How can a binder cover nonpolar side chains when charges of both signs lie among them? That is the problem posed by this site on an actinomycete protein annotated as phosphatidylinositol-4-phosphate 5-kinase. Its surface, mostly β-strands, mixes glutamates, lysines and arginines with hydrophobic residues, and burying a charge without a partner is costly. Every structure and binding effect described here is computed, not measured.

Target: MTTMRVEYDDVETEDDLRVTHQGKPFTGEVVERAPGGQVVALTTYFEGMEDGPAAEWYPTGERKAEGAVSYGTAIGVHQTWHRNGTLATHDEFDPKGKLLVRRRWDENGAVLEDRTHHG

Starting nanobody: QLQLVESGGGLVQPGGSLRLSCEASGSTSSIRDMAWYRQAPGKQRELVAWISSSDSRVYADSVKGRFTISRDNAKNTVYLQMNSLRPEDTAIYYCAADVFRRGLIHFHWGKGTPVTVSS

Predicted complex (target, then binder):
Amino acid sequence: MTTMRVEYDDVETEDDLRVTHQGKPFTGEVVERAPGGQVVALTTYFEGMEDGPAAEWYPTGERKAEGAVSYGTAIGVHQTWHRNGTLATHDEFDPKGKLLVRRRWDENGAVLEDRTHHG
Amino acid sequence: QLQLVESGGGLVQPGGSLRLSCEASGSTSSIRDMAWYRQAPGKQRELVAWISSSDSRVYADSVKGRFTISRDNAKNTVYLQMNSLRPEDTAIYYCAADVFRRGLIHFHWGKGTPVTVSS
């Protein structure tokens, strides 16, 4: 199964935030690159709407952020990492995009925030 | 291009009240959740109050019953009403916002507004 992947500069973002490619609502992955060619952002679309994985990388290639989207809404686990590779944030969202858990750490792994929302 | 600007801080006696404001400007359409954090000298920045896009609210145990978070979406402004202030509430208070953009959560801070509670 092959997912269509296009460059950020080859898509249009409409006033209603839908993404099109060659005049049509886009399904697939859009990538953005640093000057040197390294992918620094990836966003997944279904019929012009954000849907599926999203990710960012530091320009030197290390992971920076990962998350999932369901039809424009953040869902599930979203994580970020410090430049040195340690976990920086861990968020959990329910299927409606409500934040359930937020944890944050400094670059040495010390806890800065750790909370759970009940409901 | 999101900017958060806090105001309303100052010097107040124990038992007094203050109302902090935070106005968001720039790319405000992608803001989802807003919050107030504080940082006392020699301590880590901590959550004080959080408000979701659907008006769900969470408070730190140390401020429950004394502080109230609210938002006015027409003015892109979040407020913190602080009553029955105590010397241990002395801190720099920071506005924060979550922005959901291109499938990921981006966290923004204001510059902070100092609050001093002393006789």
């Amino acid at each position: 199964m092959t997912t269509m992947r296009v460059e950020y500069d080859d898509v249009e973002t409409e006033d209603d935030l839908r993404v099109t490619h060659q005049g049509k609502p886009f399904t697939g992955e859009v990538v953005e690159r640093a000057p040197g060619g390294q992918v620094v952002a990836l966003t997944t679309y279904f019929e012009g709407m954000e849907d599926g994985p999203a990710a960012e990388w530091y320009p030197t290639g290390e992971r920076k952020a990962e998350g999932a989207v369901s039809y424009g809404t953040a869902i599930g686990v979203h994580q970020t990492w410090h430049r040195n590779g340690t976990l920086a944030t861990h968020d959990e969202f329910d299927p409606k995009g409500k934040l359930l858990v937020r944890r944050r750490w400094d670059e040495n792994g010390a806890v800065l925030e750790d909370r759970t929302h009940h409901g | 291009q999101l900017q958060l600007v806090e105001s309303g801080g100052g010097l107040v006696q124990p038992g007094g009240s203050l109302r902090l404001s935070c106005e968001a400007s720039g790319s405000t359409s992608s803001i989802r959740d807003m919050a107030w954090y504080r940082q006392a000298p020699g301590k880590q920045r901590e959550l004080v109050a959080w408000i979701s896009s659907s008006d769900s609210r969470v408070y730190a145990d140390s401020v429950k019953g004394r502080f109230t978070i609210s938002r006015d979406n027409a003015k892109n402004t979040v407020y913190l009403q602080m009553n029955s202030l105590r010397p241990e509430d002395t801190a720099i208070y920071y506005c924060a916002a979550d922005v959901f953009r291109r499938g990921l959560i981006h966290f923004h801070w204001g510059k902070g507004t100092p609050v001093t509670v002393s006789s």

Numbering runs sequentially along each chain, without an antibody scheme. Residues belong to the binder unless marked as the target's. Each mutant is built on, and compared with, the reference: the best design so far.

## Mutant 1

V58 in CDR2 rests against target H117, and G103 in CDR3 grazes target E50, A54, V69 and H78. Is V58T with G103K worth synthesizing for tighter binding?

Prediction: No, it probably binds far worse.

No reliable complex emerges. Lysine may not fit where glycine sits, though V58T could share the blame.

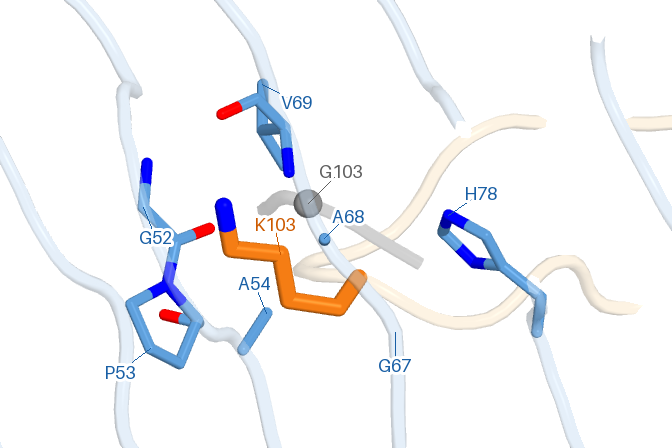
G103K overlaid on the reference pose, with the old residue gray, the new one orange, and target residues including A54, V69 and H78 blue. Throughout, dashed lines are the polar contacts of just the one model drawn; the text follows the consensus of the predictions, so the two can differ.

## Mutant 2

In CDR3, F100 covers target V69, G72, T73 and A74. Binder R102 touches target Y8, pairs with target E32 and makes a backbone hydrogen bond to target E50. Should you worry that F100N with R102V might wreck binding?

Prediction: Yes, binding is expected to worsen sharply.

The binder cannot be placed with confidence, plausibly because hydrophobic cover and a salt bridge vanish together.

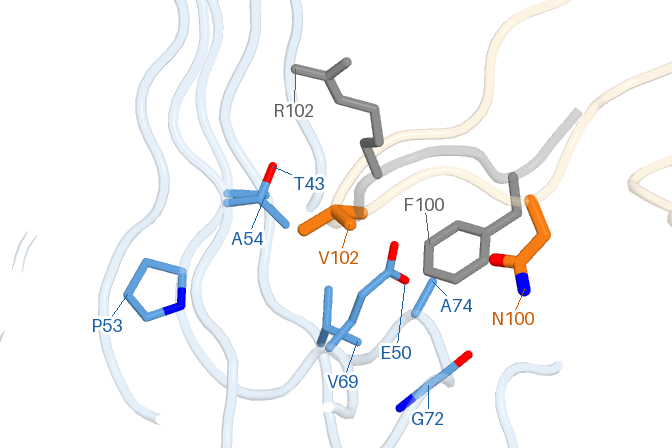
F100N and R102V overlaid on the reference pose, near target E50, V69 and A74.

## Mutant 3

R32 in CDR1 contacts target F93 and G97. In CDR3, R102 pairs with target E32, L104 spans target A54, A55, E56, A65 and E66, and H106 brushes target E56. Would R32Y, R102K, L104P and H106F make binding weaker or stronger?

Prediction: Much weaker, most likely.

There is no dependable pose. Proline may distort the loop, but four mutations obscure the cause.

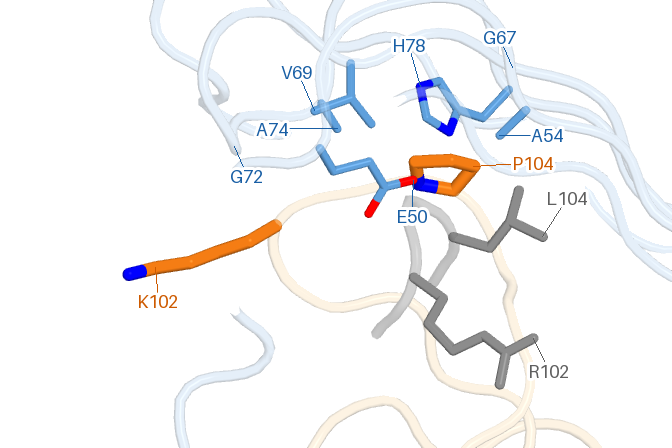
L104P and R102K with target E50, A54 and H78.

## Mutant 4

R32 leans on target F93 and hydrogen-bonds to the backbone of target G97. True or false: R32I would favor binding.

Prediction: True, and this becomes the reference.

I32 makes no lasting contact, but D33 gains a salt bridge to target R102, D98 gains one to target R104, and L47 meets target E113. Removing a positive charge may ease the approach to those target arginines.

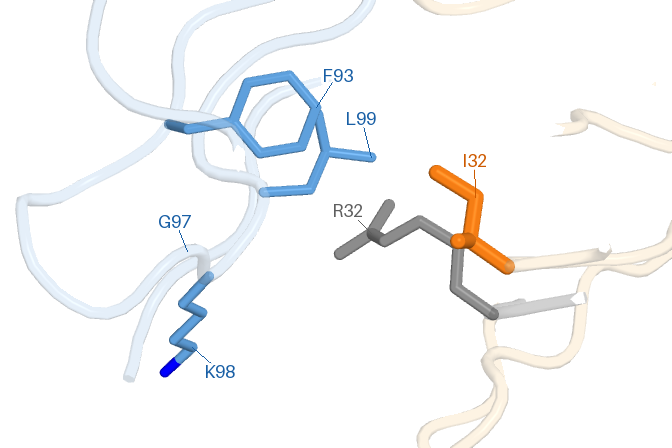
R32I with target F93, G97, K98 and L99.

## Mutant 5

F100 now lies over target V69, G72 and A74. Is F100L worth making for tighter binding?

Prediction: Probably not; binding looks unchanged, so the reference stays.

Leucine covers target V69, T73 and A74, while contacts elsewhere come and go. An aromatic ring seems unnecessary here.

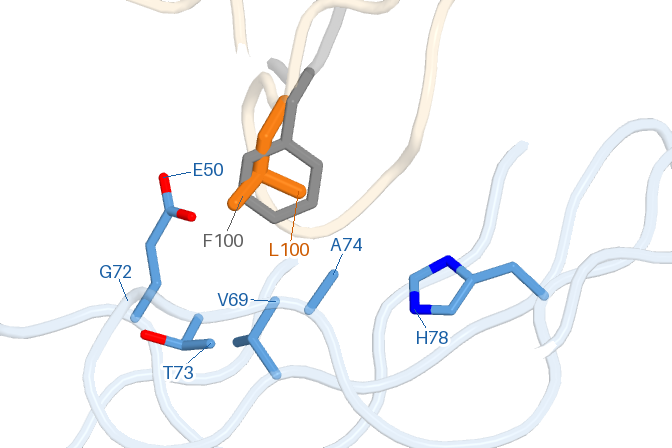
F100L with target V69, G72, T73 and A74.

## Mutant 6

F100 covers that same patch, and H106 only skims target E56. Is there reason to fear combining F100L with H106Y?

Prediction: No, it should enhance binding. Both mutations are carried forward.

Y106 presses against target E56 and hydrogen-bonds to it, and I32 reaches target F93. Since F100L alone looks neutral, tyrosine probably supplies the gain, its longer side chain bringing a donor to the carboxylate.

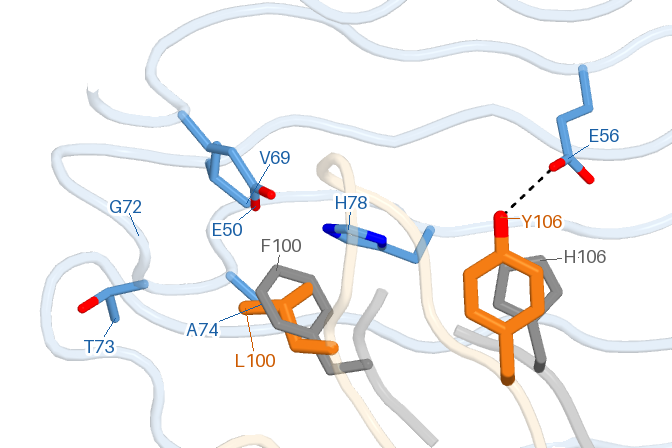
F100L and H106Y with target E56, V69 and A74.

## Mutant 7

T28 in CDR1 and V99 in CDR3 have no stable contacts; L100 covers the target's V69 patch, and Y106 bonds to target E56. Would T28I, V99T, L100F and Y106L weaken or strengthen binding?

Prediction: Weaken it, most likely.

I28 and T99 remain unengaged, F100 still covers the patch, and L106 makes only glancing contact. The lost tyrosine hydrogen bond is a likely cause, though it is not isolated.

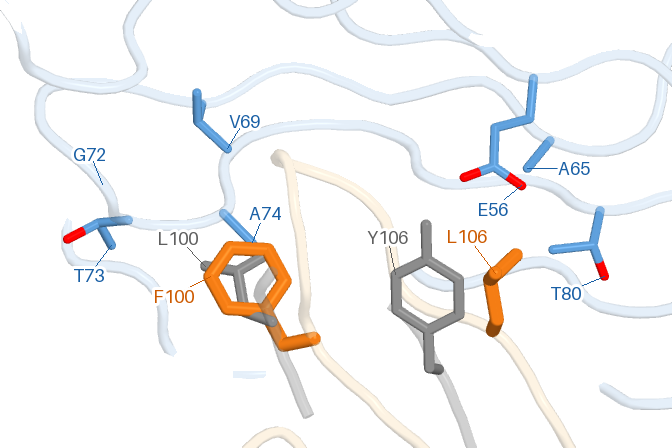
L100F and Y106L with target E56, A65, V69 and A74.

## Mutant 8

F107 in CDR3 lies against target R104. True or false: F107R would improve on the reference.

Prediction: False; binding would be about the same.

R107 sits near target R102 and R104, and both Y37 and D98 lose bonds to target R104. These contacts do not explain why the mutation is tolerated.

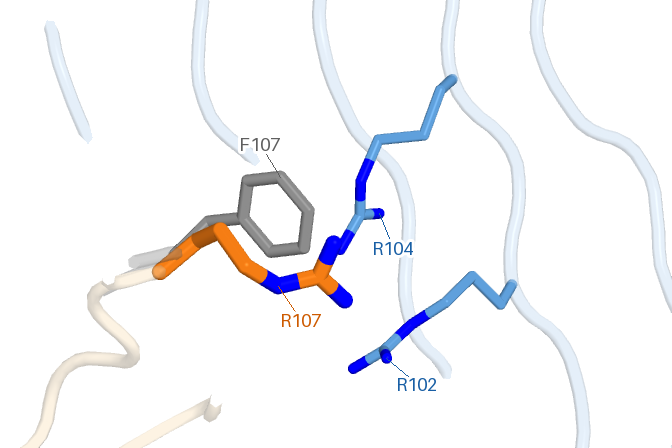
F107R with target R102 and R104.

## Mutant 9

Binder R102 pairs with target E32, and both it and G103 make backbone hydrogen bonds to target E50. Does R102T with G103M merit synthesis?

Prediction: No, it probably binds far worse.

No convincing pose is found. Threonine cannot replace the salt bridge, and methionine may crowd the loop.

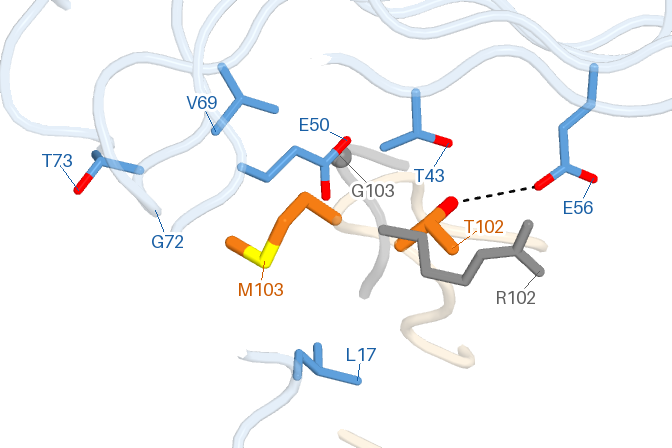
R102T and G103M with target T43, E50 and V69.

## Mutant 10

S52 in CDR2 has no steady partner. L104 spans the target's A54 and A65 patch, I105 touches target H78 and F93, and F107 meets target R104. Should S52D, L104V, I105V and F107R together worry you?

Prediction: No, they should enhance binding. All four enter the reference.

D52 forms a salt bridge with target K98, and S56 hydrogen-bonds to that lysine. The valines keep nearly all the earlier packing. R107, still near like charges, now pairs with target E113. New charge pairs or a neater fit may help, but no single mutation can take the credit.

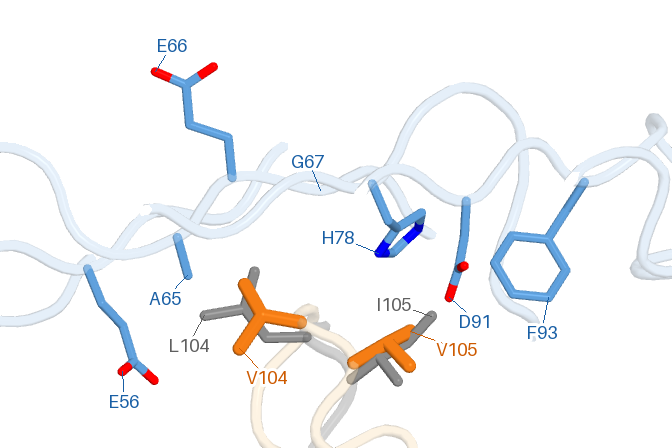
L104V and I105V with target E56, A65, H78 and F93.

## Mutant 11

In CDR2, W50 contacts target L99 and H117, and S56 bonds to target K98. L100 covers target V69 and A74, and binder R102 pairs with target E32. Would W50H, S56E, L100W and R102S give weaker or stronger binding?

Prediction: Far weaker, most likely.

The pose becomes uncertain. Losing the arginine and adding bulk at position 100 are both plausible causes.

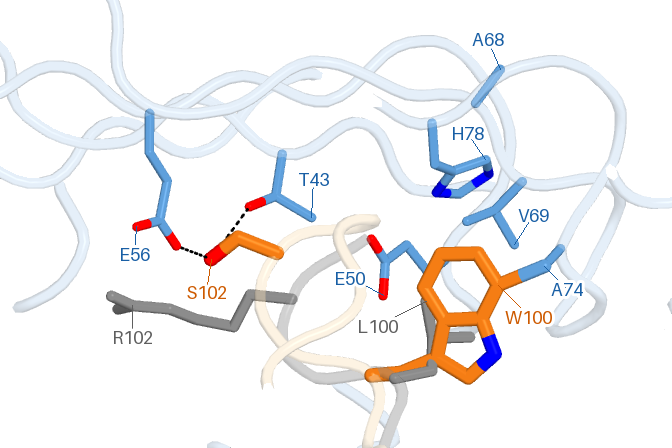
L100W and R102S with target E50, V69 and A74.

## Mutant 12

S56, R102, G103 and Y106 make polar contacts with target K98, E32, E50 and E56, respectively. True or false: S56N, R102Q, G103Y and Y106F would favor binding.

Prediction: False; they would strongly disfavor it.

No trustworthy complex forms, perhaps because a charge and a hydroxyl disappear while a large ring replaces glycine.

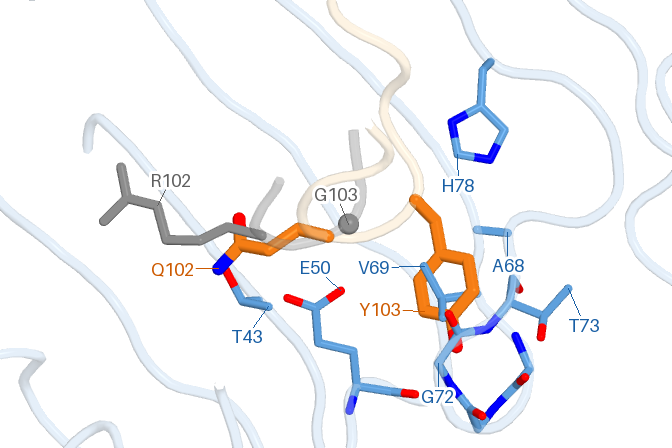
R102Q and G103Y overlaid on the reference pose, near target E50, V69 and H78.

## Mutant 13

W50 touches target L99 and H117, R101 grazes target E56, binder R102 pairs with target E32, and V104 covers the target's alanine patch. Is a mutant with W50Y, R101K, R102H and V104T worth making?

Prediction: No, it probably binds worse.

Y50 and K101 keep similar contacts, and T104 adds a hydrogen bond to target E56. H102 loses the bonds to target E32 and E50, which may outweigh that addition.

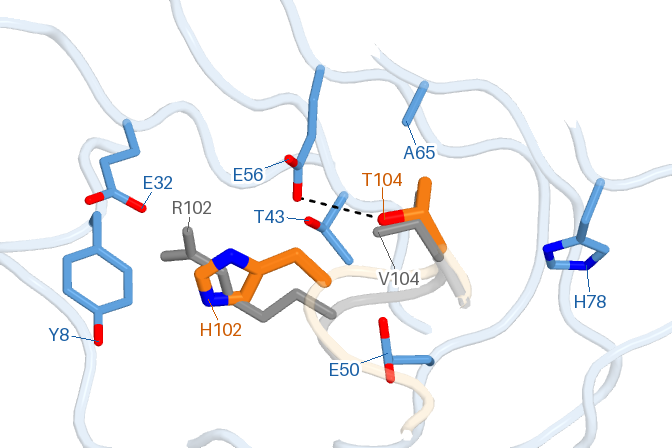
R102H and V104T with target E32, E50, E56 and A65.

## Mutant 14

L100 sits on target V69 and A74. Should you be concerned about L100N?

Prediction: Yes, binding is expected to worsen greatly.

N100 hydrogen-bonds to target E50 and the backbone of target G72, while R101 ends up near the like charge of target K64. Asparagine is close to leucine in size, so the new bonds apparently cannot repay the loss of hydrophobic packing.

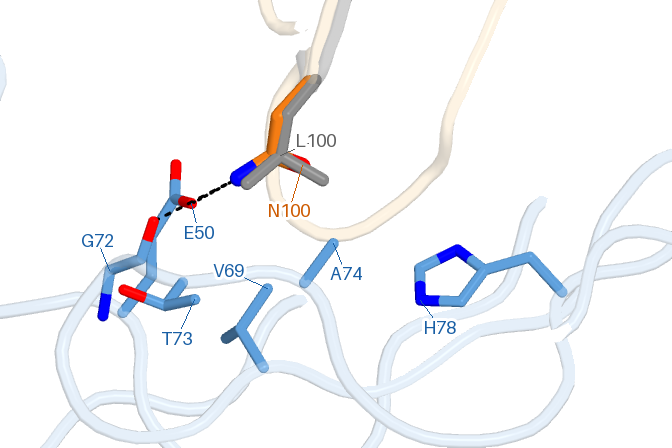
L100N with target E50, V69, G72 and A74.

## Mutant 15

R107 pairs with target E113, close to target R102 and R104. Would R107W bind more weakly or more strongly?

Prediction: More weakly, most likely.

Tryptophan rests on target R104, and Y106 gains contact with target A65 and T80. The lost salt bridge seems to matter more than the added packing or the relief from repulsion.

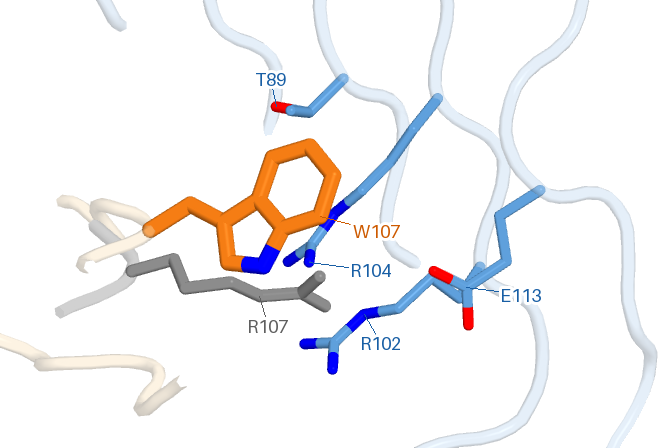
R107W with target R102, R104 and E113.

## Mutant 16

I32 touches target F93, D33 pairs with target R102, and L100 and V104 cover their hydrophobic patches. True or false: I32F, D33W, L100P and V104W would help binding.

Prediction: False; they would hurt it badly.

The binder has no reliable placement. Crowding, a lost charge pair and a proline-constrained loop could each contribute.

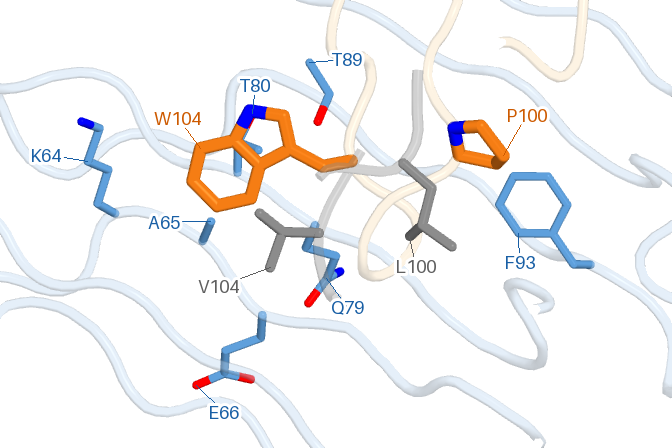
L100P and V104W overlaid on the reference pose, with target A65, E66, T80 and F93.

## Mutant 17

I32 meets target F93, S56 bonds to target K98, V104 covers the target's alanine patch, and R107 pairs with target E113. Are I32R, S56N, V104L and R107F worth combining?

Prediction: No, this mutant probably binds far worse.

R32 regains its bond to target G97, N56 scarcely reaches target K98, L104 adds target A55, and F107 lies on target R102. The D33 and D98 salt bridges gained with R32I disappear, again suggesting that arginine at position 32 interferes, though the other mutations may contribute.

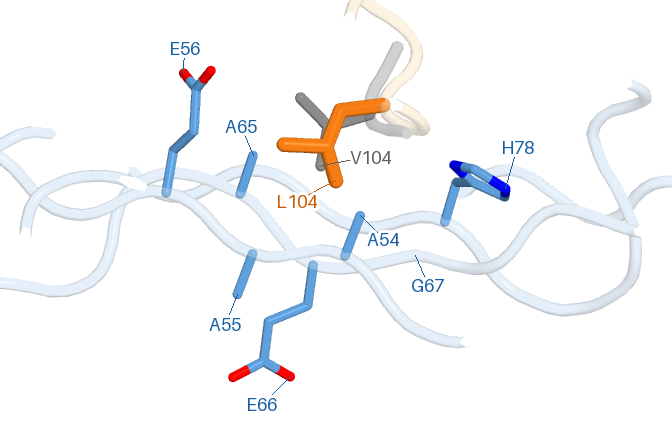
V104L with target A54, A55, E56 and A65.

## Mutant 18

V104 lies across target A54, E56, A65 and E66, and Y106 bonds to target E56. Might V104W with Y106D wreck binding?

Prediction: Yes, a large loss is expected.

No credible pose remains. Tryptophan may be too large, and aspartate would face another acid.

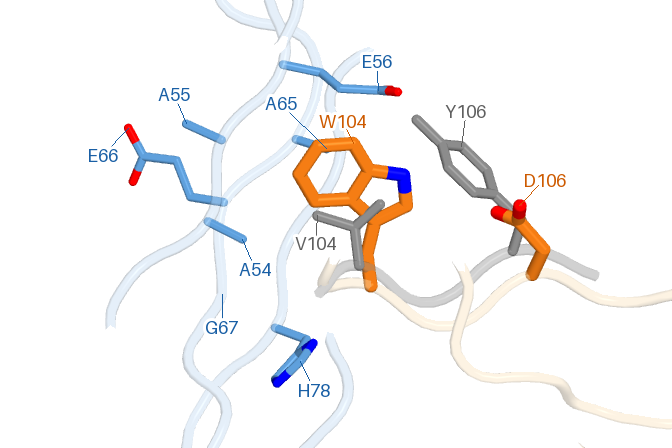
V104W and Y106D with target A54, E56, A65 and E66.

## Mutant 19

D52 forms a salt bridge with target K98. Would D52G make binding weaker or stronger?

Prediction: Probably neither; it is roughly equal, and the reference stays.

Both the bridge and the S56 hydrogen bond to target K98 are lost. Water may satisfy this lysine about as well as the binder does.

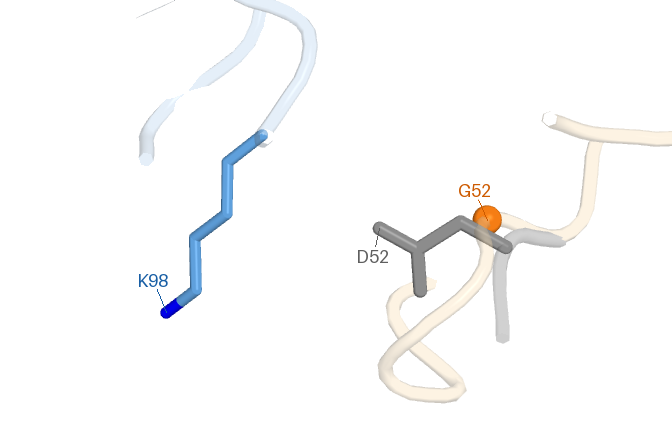
D52G with target K98.

## What this target wants

The best design is mutant 10, which carries R32I, S52D, F100L, L104V, I105V, H106Y and F107R. It is predicted to bind far better than the start, with a confidently modelled interface.

Final sequence: QLQLVESGGGLVQPGGSLRLSCEASGSTSSIIDMAWYRQAPGKQRELVAWIDSSDSRVYADSVKGRFTISRDNAKNTVYLQMNSLRPEDTAIYYCAADVLRRGVVYRHWGKGTPVTVSS

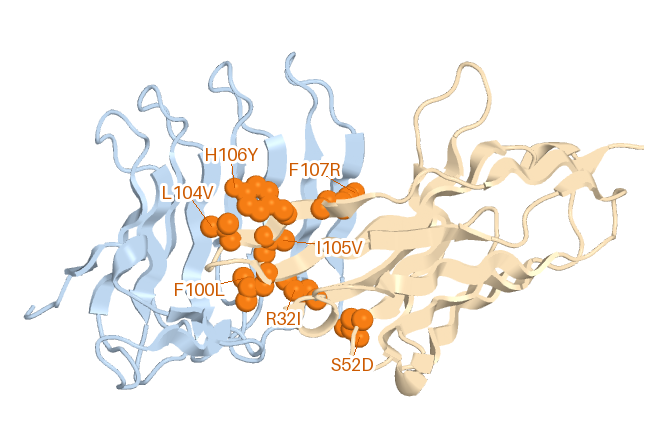
The final complex, with the target pale blue, the binder pale orange and side chains that differ from the start as orange spheres.

The predictions favor an interface carried by CDR3, with leucine or phenylalanine at position 100 over target V69 and A74, and modest aliphatic side chains at 104 and 105. Around these, they favor partners for the target's acids: binder R102 for target E32, the backbone at 102 and 103 for target E50, Y106 for target E56, and R107 where it can reach target E113. Every mutant replacing binder R102 or G103 fares worse, although neither is changed alone.

Near the target's arginines, the predictions favor keeping D33 and D98 and placing isoleucine rather than arginine at 32. The salt bridge from D52 looks optional. They disfavor polar asparagine at 100 and, less certainly, bulk at 103 or 104, an acid at 106, and proline at 100 or 104.